The target is prophage minor tail protein Z (GPZ) from Eubacteriales, or possibly one domain of it.

Target sequence: MILVHVFRQREIEAIMGDCAKQAPKAIMRALNRSVENARTNVVSSATEEYYVSATAVRKTITITKATEARLRVKVHSKDTGRELIDFKVSPKNPGLKRPPAVQRVGVKKGSGLKDLPGAFVRKGIKTGKPHVLKRTTSKRYPINVKYGISVPQMIGSKKVRLRIENEARAIFEKRLDHEISRILGGNK

Starting minibinder: DEDDEEIAAELRAIEREYRRINRRFRSGEISEEEAAAAFERLREWLERNSGLTVSVDRDGDEVSVVIELESLRSYMLTYLAQLLR

A model of the two together, with the target as the first chain:
Amino acid sequence: MILVHVFRQREIEAIMGDCAKQAPKAIMRALNRSVENARTNVVSSATEEYYVSATAVRKTITITKATEARLRVKVHSKDTGRELIDFKVSPKNPGLKRPPAVQRVGVKKGSGLKDLPGAFVRKGIKTGKPHVLKRTTSKRYPINVKYGISVPQMIGSKKVRLRIENEARAIFEKRLDHEISRILGGNK
Amino acid sequence: DEDDEEIAAELRAIEREYRRINRRFRSGEISEEEAAAAFERLREWLERNSGLTVSVDRDGDEVSVVIELESLRSYMLTYLAQLLR
């Protein structure tokens, strides 16, 4: 619309002339909002498709925020060895009933629980926490802790990557528009 | 620095074009429709010459989402494109 440019020309020119000073600050704020959106979408993308808790996903995440000197933000997730116990398991505890129930696990939502023959839940002596365990042979050892999909693997699909990218861009644009509107409103 | 000088010159050229469009409209040299089209062309040029990079990279046990603008020129042009919406 031409009316803004014509009637607010001097205000817009003043903001343009201050661009080198104002742009880093406005962009920093928009980037920091966008990275919060990206974190939210990492968490929701994982929890919508997998039985993992939002709290467990958030614990894998580190955020690097922007400064005026460095206009770059980052969501970083590191998740080494996501145990099956952190997904949907049935039974969750060793039972006293006989015969013991076949261990079942659900990793991806919508696929249901799958039987995991030879597996069982036991509290770790050192950790005091339950684990899904399985012997690999008929021998007493080794007994392996069973693992599922890690958070980086949950969000690596093209569909999830595009969602994260598109929404981060949209939030950046929305927030930058808000920052500029605030400057224009303050000049009134 | 030479890059800073080029950026400053580019900003001054953008400011001159913005001011020129307004002047031509106020003098009656161009119509309201012509002025609106001229502002939109400037805004579109700013958008084509700016850019936010969003990348998602997985490396083994790690994934990173990086959102950035790569240069002072990108900062300036992105800000100005949004200002002229």

Every structure and binding effect here is predicted by computation, not measured.

The first step is E62R/E68M, on the binder's second strand, where Glu62 and Glu68 form salt bridges with the target's Lys78 and Arg72. Basically, the pair pushes predicted binding sharply downward, and the starting design remains the current lead. The variant cannot be placed reliably on the target, perhaps because two acids facing positive charges are gone and one has become positive itself.

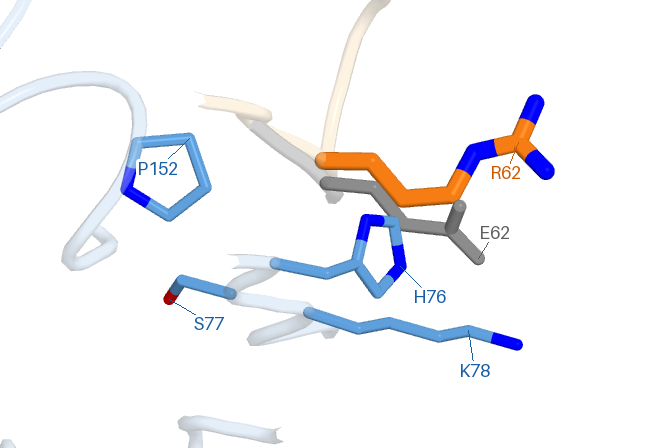
E62R near the target's His76 and Lys78, with the old side chain in gray, the new one in orange and target residues in blue. In every panel, a dashed line is a polar contact in that particular model; the text follows the consensus of the predictions, so the two can differ.

E62G/Q82R changes the binder's Glu62, partner of the target's Lys78, and its third-helix Gln82, which lies against the target's Leu176, Asp177 and Ile180. This variant gains predicted affinity and becomes the current lead. Gly62 gives up its salt bridge, but Arg82 forms new ones with the target's Glu173 and Asp177, and the binder's Asp59 now pairs with the target's Lys74. These charge pairs plausibly outweigh the loss.

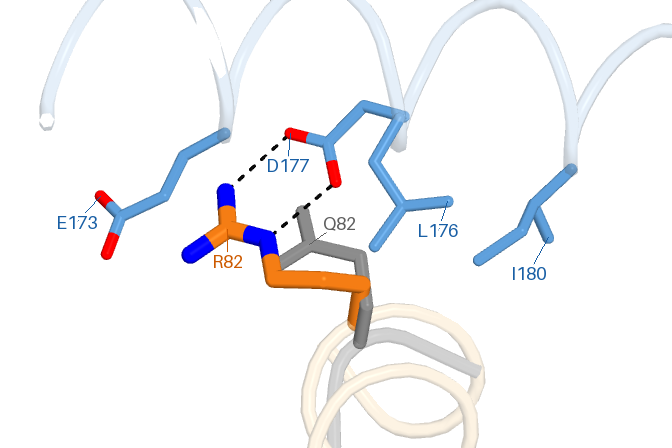
Q82R beside the target's Glu173, Leu176 and Asp177.

Next comes L11A/Y18T/E68R. On the binder's first helix, Leu11 grazes the target's Met16, while Tyr18 hydrogen-bonds to the target's His5 and covers Ile12, Glu13 and Met16. Strand residue Glu68 pairs with the target's Arg72. These interface mutations are predicted to strongly disfavor binding and are dropped. No dependable binding mode emerges. Threonine probably cannot fill the ring's space, and Arg68 would face a like charge.

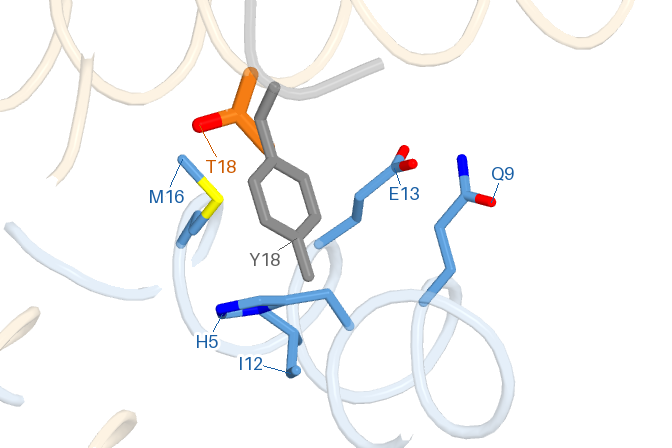
Y18T laid onto the earlier design's pose, near the target's His5, Ile12 and Met16.

In E47R/S64T/E68Q, the binder's second-helix Glu47 starts close to the target's like-charged Glu173. Along the strand, Ser64 hydrogen-bonds to the target's His76, and Glu68 pairs with its Arg72. Applied to the current lead, the trio heavily disfavors modelled binding. Arg47 finds no lasting partner, Thr64 keeps the hydrogen bond, and Gln68 loses the salt bridge. All three variants that remove Glu68 fare badly, suggesting its charge matters, though none changes it alone.

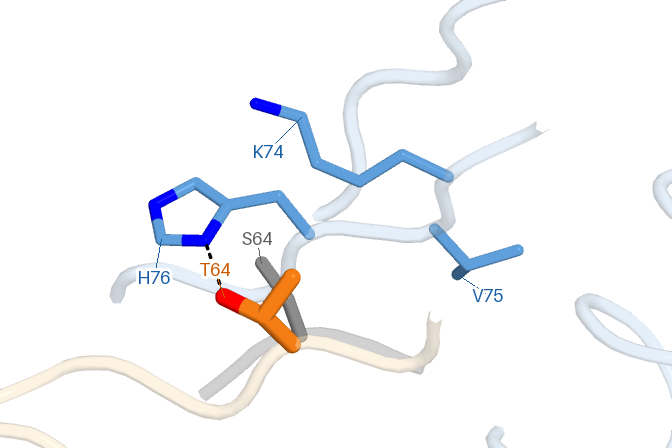
S64T next to the target's Lys74 and His76.

I14E/Y18R alters the binder's first helix, where Ile14 brushes the target's Met16 and Tyr18 spans its His5, Ile12, Glu13 and Met16. For this variant, the interface is predicted to bind much worse. Glu14 makes no consistent contact, and Arg18 only skims the target's Gln9 and Ile12. A flexible, charged side chain seems a poor substitute for a ring on this partly greasy surface.

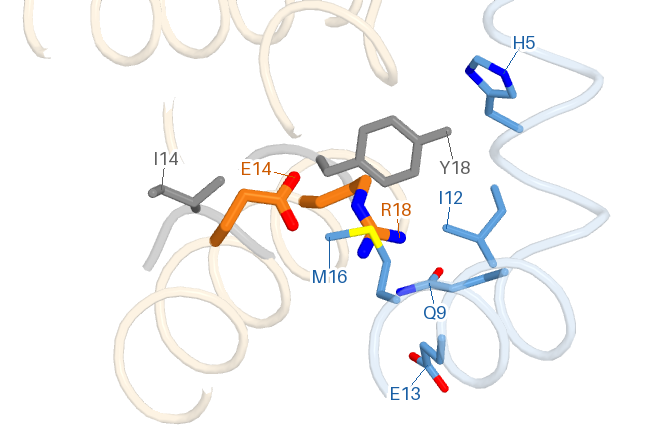
Y18R and I14E facing the target's His5, Gln9, Ile12 and Met16.

L52F/L80A changes two binder leucines: Leu52, in a loop against the target's Arg169 and Phe172, and Leu80, on the third helix against the target's Met16 and Cys19. Compared with the current lead, the variant is at a large predicted disadvantage. Phe52 additionally reaches the target's Glu173, but Ala80 hardly meets Met16 and leaves Cys19, probably opening a hydrophobic gap.

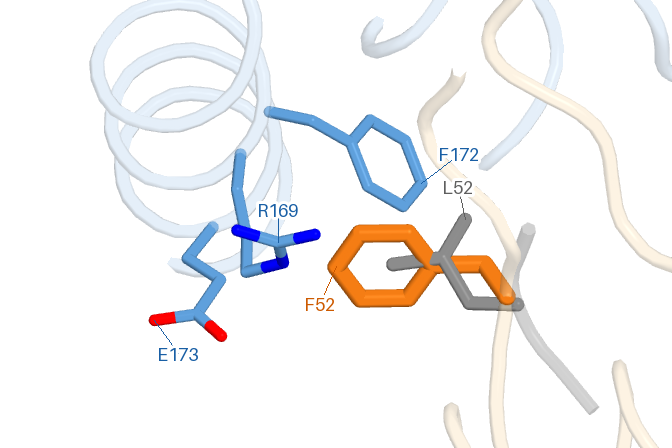
L52F alongside the target's Arg169, Phe172 and Glu173.

R19I/V63T/R85W follows. The binder's first-helix Arg19 and terminal Arg85 form salt bridges with the target's Glu13 and Asp177, while strand residue Val63 rests on the target's Pro152 and Ile155. Overall, these mutations drive predicted binding far down. Thr63 adds a hydrogen bond to the backbone of the target's Pro152, and Trp85 moves to the target's His5. Both salt bridges vanish, however, which may be the larger cost.

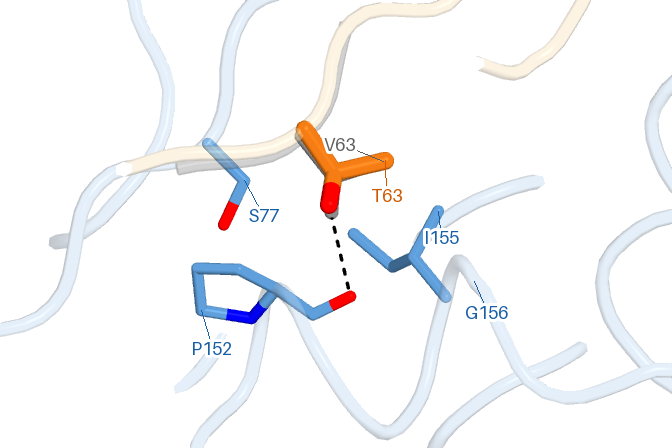
V63T near the target's Ser77, Pro152 and Ile155.

R19I/D59A replaces the binder's Arg19, paired with the target's Glu13, and its first-strand Asp59, paired with the target's Lys74. The variant suffers a large loss of computed affinity. Ile19 still touches Glu13 but cannot complement its charge, and Ala59 loses regular contact. Again, two missing salt bridges are the likely cause.

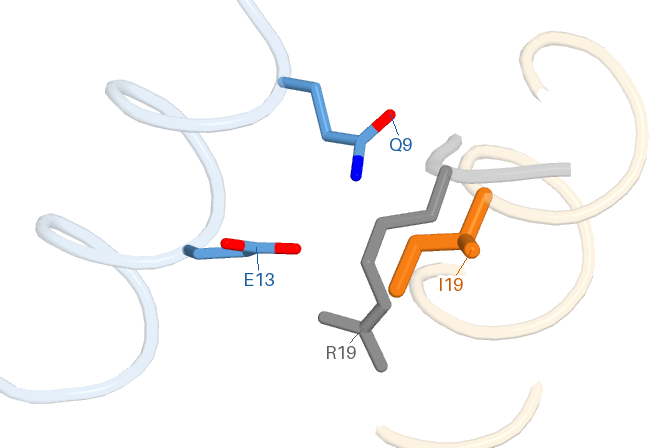
R19I opposite the target's Gln9 and Glu13.

The next step is E15R/M76V/Y79F. The binder's first-helix Glu15 touches the target's Met16 and hydrogen-bonds to the backbone of its Gly17. On the third helix, Met76 meets the target's Cys19 and Ala20, and Tyr79 sits among the target's Ile15, Cys19, Ala23, Ala26, Ile180 and Ile183. These interface mutations favor predicted binding, and all three carry forward into the current lead. Arg15 gains a salt bridge with the target's Glu13, while Val76 and Phe79 keep their predecessors' neighbors. The added charge pair could help, as could removing a hydroxyl from a greasy pocket, but their effects cannot be separated.

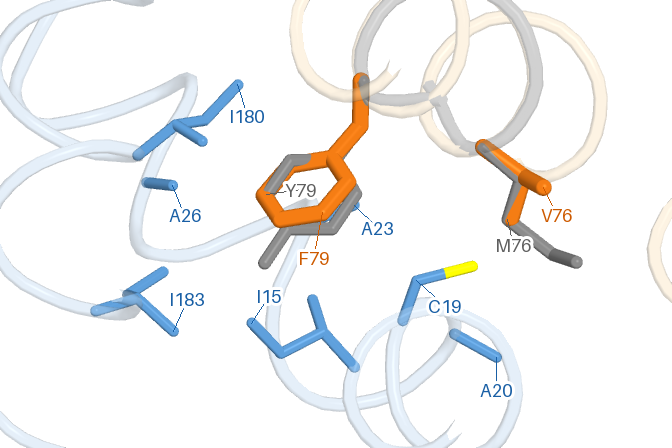
Y79F and M76V among the target's Ile15, Cys19, Ala20, Ala23 and Ile180.

V56T/R58E/I67V involves both binder strands. Val56 lies against the target's Arg161, Ile164 and Glu165, Arg58 has no regular partner, and Ile67 contacts the target's Leu31, Val73, Ala168 and Phe172. Applied to the current lead, the set disfavors modelled binding. Thr56 adds a hydrogen bond to the target's Glu165 but loses Ile164, Val67 loses Ala168 and Phe172, and Glu58 stays unengaged. Thinner hydrophobic packing may be responsible.

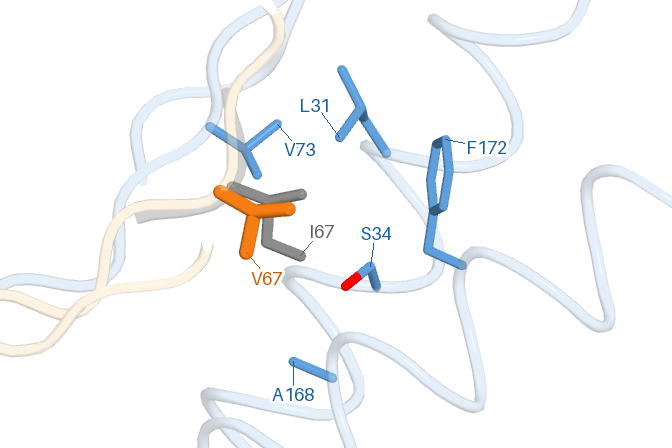
I67V near the target's Leu31, Val73, Ala168 and Phe172.

In V54L/L69R/L83I, the binder's first-strand Val54 starts against the target's Glu165 and Arg169. Loop residue Leu69 touches the target's Ile27 and makes a backbone hydrogen bond to its Leu71. Third-helix Leu83 meets the target's Ile12, Ile15, Ile180 and Leu184. The resulting interface is expected to bind far worse. Leu54 gains the target's Ala168, but Ile83 loses Ile12, and Arg69 gives up both Ile27 and the backbone bond. Putting a charge at that hydrophobic spot is a likely culprit.

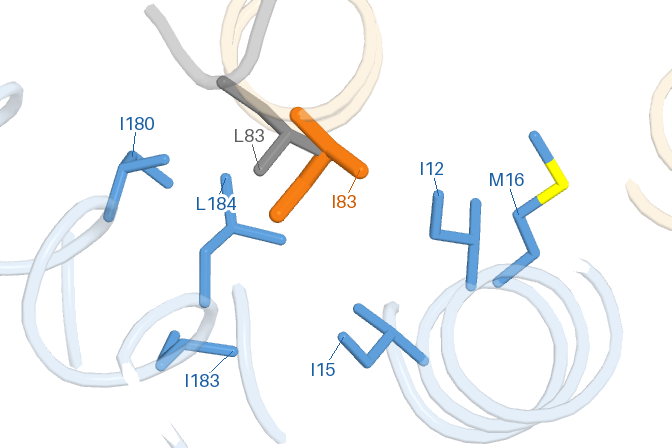
L83I among the target's Ile12, Ile15, Ile180 and Leu184.

E47V/L52S/L80K changes the binder's Glu47, near the target's Glu173, along with Leu52, against the target's Arg169 and Phe172, and Leu80, against its Met16 and Cys19. In predicted binding, the advantage goes to the current lead by a wide margin. The variant has no trustworthy placement. Making two hydrophobic contacts polar probably overwhelms any relief from charge repulsion.

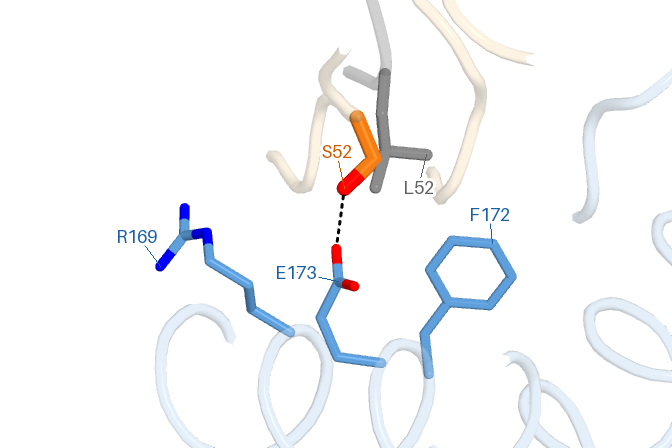
L52S by the target's Arg169 and Phe172.

S55K/R58E alters the binder's first strand, where Ser55 just brushes the target's Glu165 and Arg58 has no regular partner. Basically, the pair leaves predicted binding where it was, so the current lead stays. Lys55 forms no salt bridge and Glu58 remains unengaged, suggesting that both positions are peripheral.

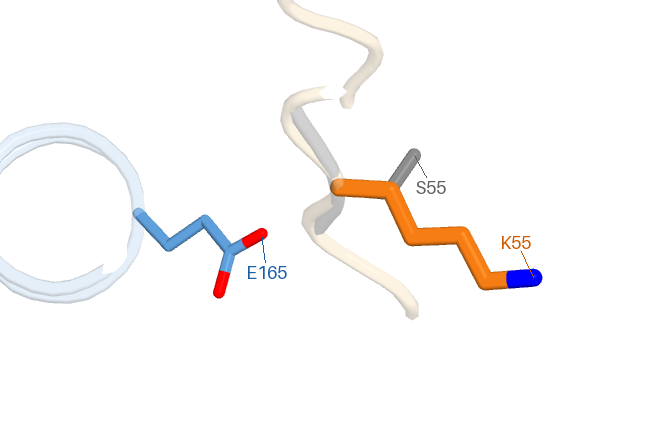
S55K beside the target's Glu165.

R15Q/I67V/V76F touches three parts of the binder. Arg15 pairs with the target's Glu13, Ile67 sits among its Leu31, Val73, Ala168 and Phe172, and Val76 meets its Cys19 and Ala20. This variant loses predicted affinity. Gln15 trades the salt bridge for a hydrogen bond to the backbone of Glu13, Val67 again loses Ala168 and Phe172, and Phe76 extends to the target's Ala23. The missing charge pair may contribute.

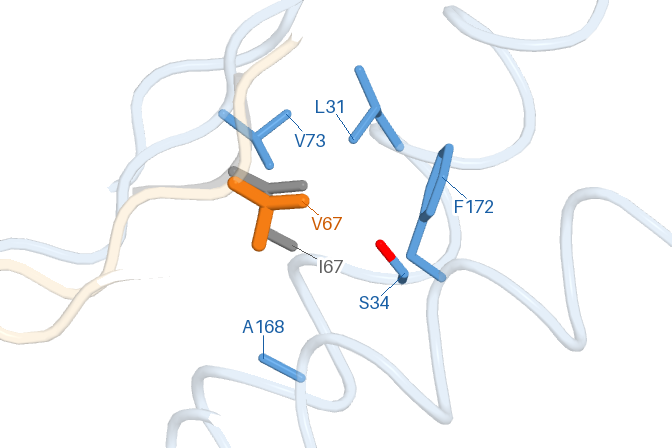
I67V with the target's Leu31, Ser34, Val73 and Phe172.

T78D/L83E changes the binder's third helix, where Thr78 touches the target's Phe172 and Leu83 nestles among its Ile12, Ile15, Ile180 and Leu184. These interface mutations strongly disfavor computed binding. No reliable complex emerges, probably because burying acids against hydrophobic side chains strips away their water without supplying a partner.

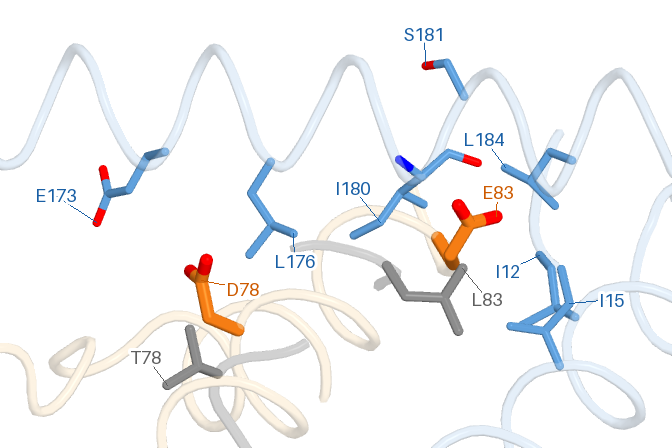
L83E and T78D laid onto the earlier design's pose, near the target's Ile12, Ile15, Leu176 and Ile180.

In E32K/L52F/Y75F, the binder's second-helix Glu32 starts against the target's Ile2, loop residue Leu52 against its Arg169 and Phe172, and third-helix Tyr75 against its Pro24 and Leu71. Applied to the current lead, the trio disfavors predicted binding. All these contacts survive, and Phe52 adds the target's Glu173, so the contacts offer no clear explanation.

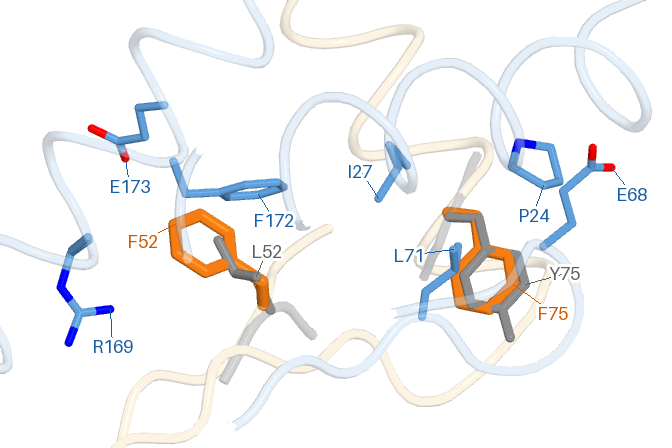
Y75F and L52F near the target's Pro24, Leu71, Arg169 and Phe172.

I67V/L72K changes the binder's Ile67, amid the target's Leu31, Val73, Ala168 and Phe172, and its third-helix Leu72, which skims the target's Ala20 and Pro24. For this variant, the interface is predicted to bind about as well, and the current lead stays. Lys72 has no lasting contact, while Val67 loses Ala168 but keeps Phe172. Valine thus seems tolerable here, which shifts suspicion for the earlier I67V losses toward the accompanying mutations.

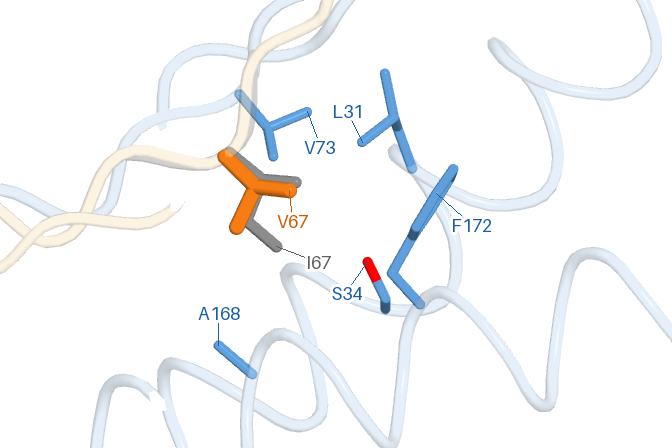
I67V facing the target's Leu31, Val73, Ala168 and Phe172.

The best design overall carries E15R/E62G/M76V/Y79F/Q82R. It has a confidently modelled interface and is predicted to bind far better than the start.

Final minibinder: DEDDEEIAAELRAIRREYRRINRRFRSGEISEEEAAAAFERLREWLERNSGLTVSVDRDGDGVSVVIELESLRSYVLTFLARLLR

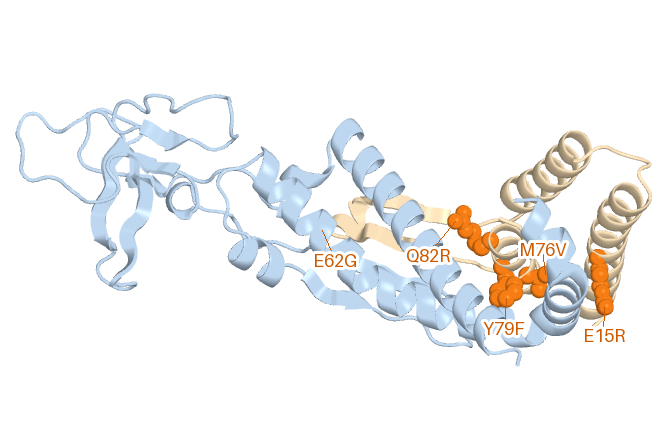
The final complex, with the target in pale blue, the binder in pale orange and side chains that differ from the start as orange spheres.

For this target, the predictions favor a hydrophobic center bordered by matched charges, although mutations always came in groups, so individual assignments are inferences. The binder's third helix should offer nonpolar side chains, such as Val76, Phe79, Leu80 and Leu83, to the target's surface around Ile15, Met16, Cys19 and Ile180. Binder Tyr18 supplies a ring against the target's His5 and Ile12, with Leu52, Val56 and Leu69 adding further packing. Binder residues 63, 65, 67 and 69 pair their backbone with the target's from Leu71 to Ser77, and position 67 appears to accept isoleucine or valine.

Around that center, the predictions favor binder arginines at 15 and 19 for the target's Glu13, and at 82 and 85 for its Glu173 and Asp177. Binder acids at 59 and 68 suit the target's Lys74 and Arg72, while binder positions 55, 58 and 72 look permissive. The changes to avoid are breaking those salt bridges, shrinking the binder's Tyr18 or Leu80, and placing charges at its hydrophobic contacts, particularly 69, 80 and 83.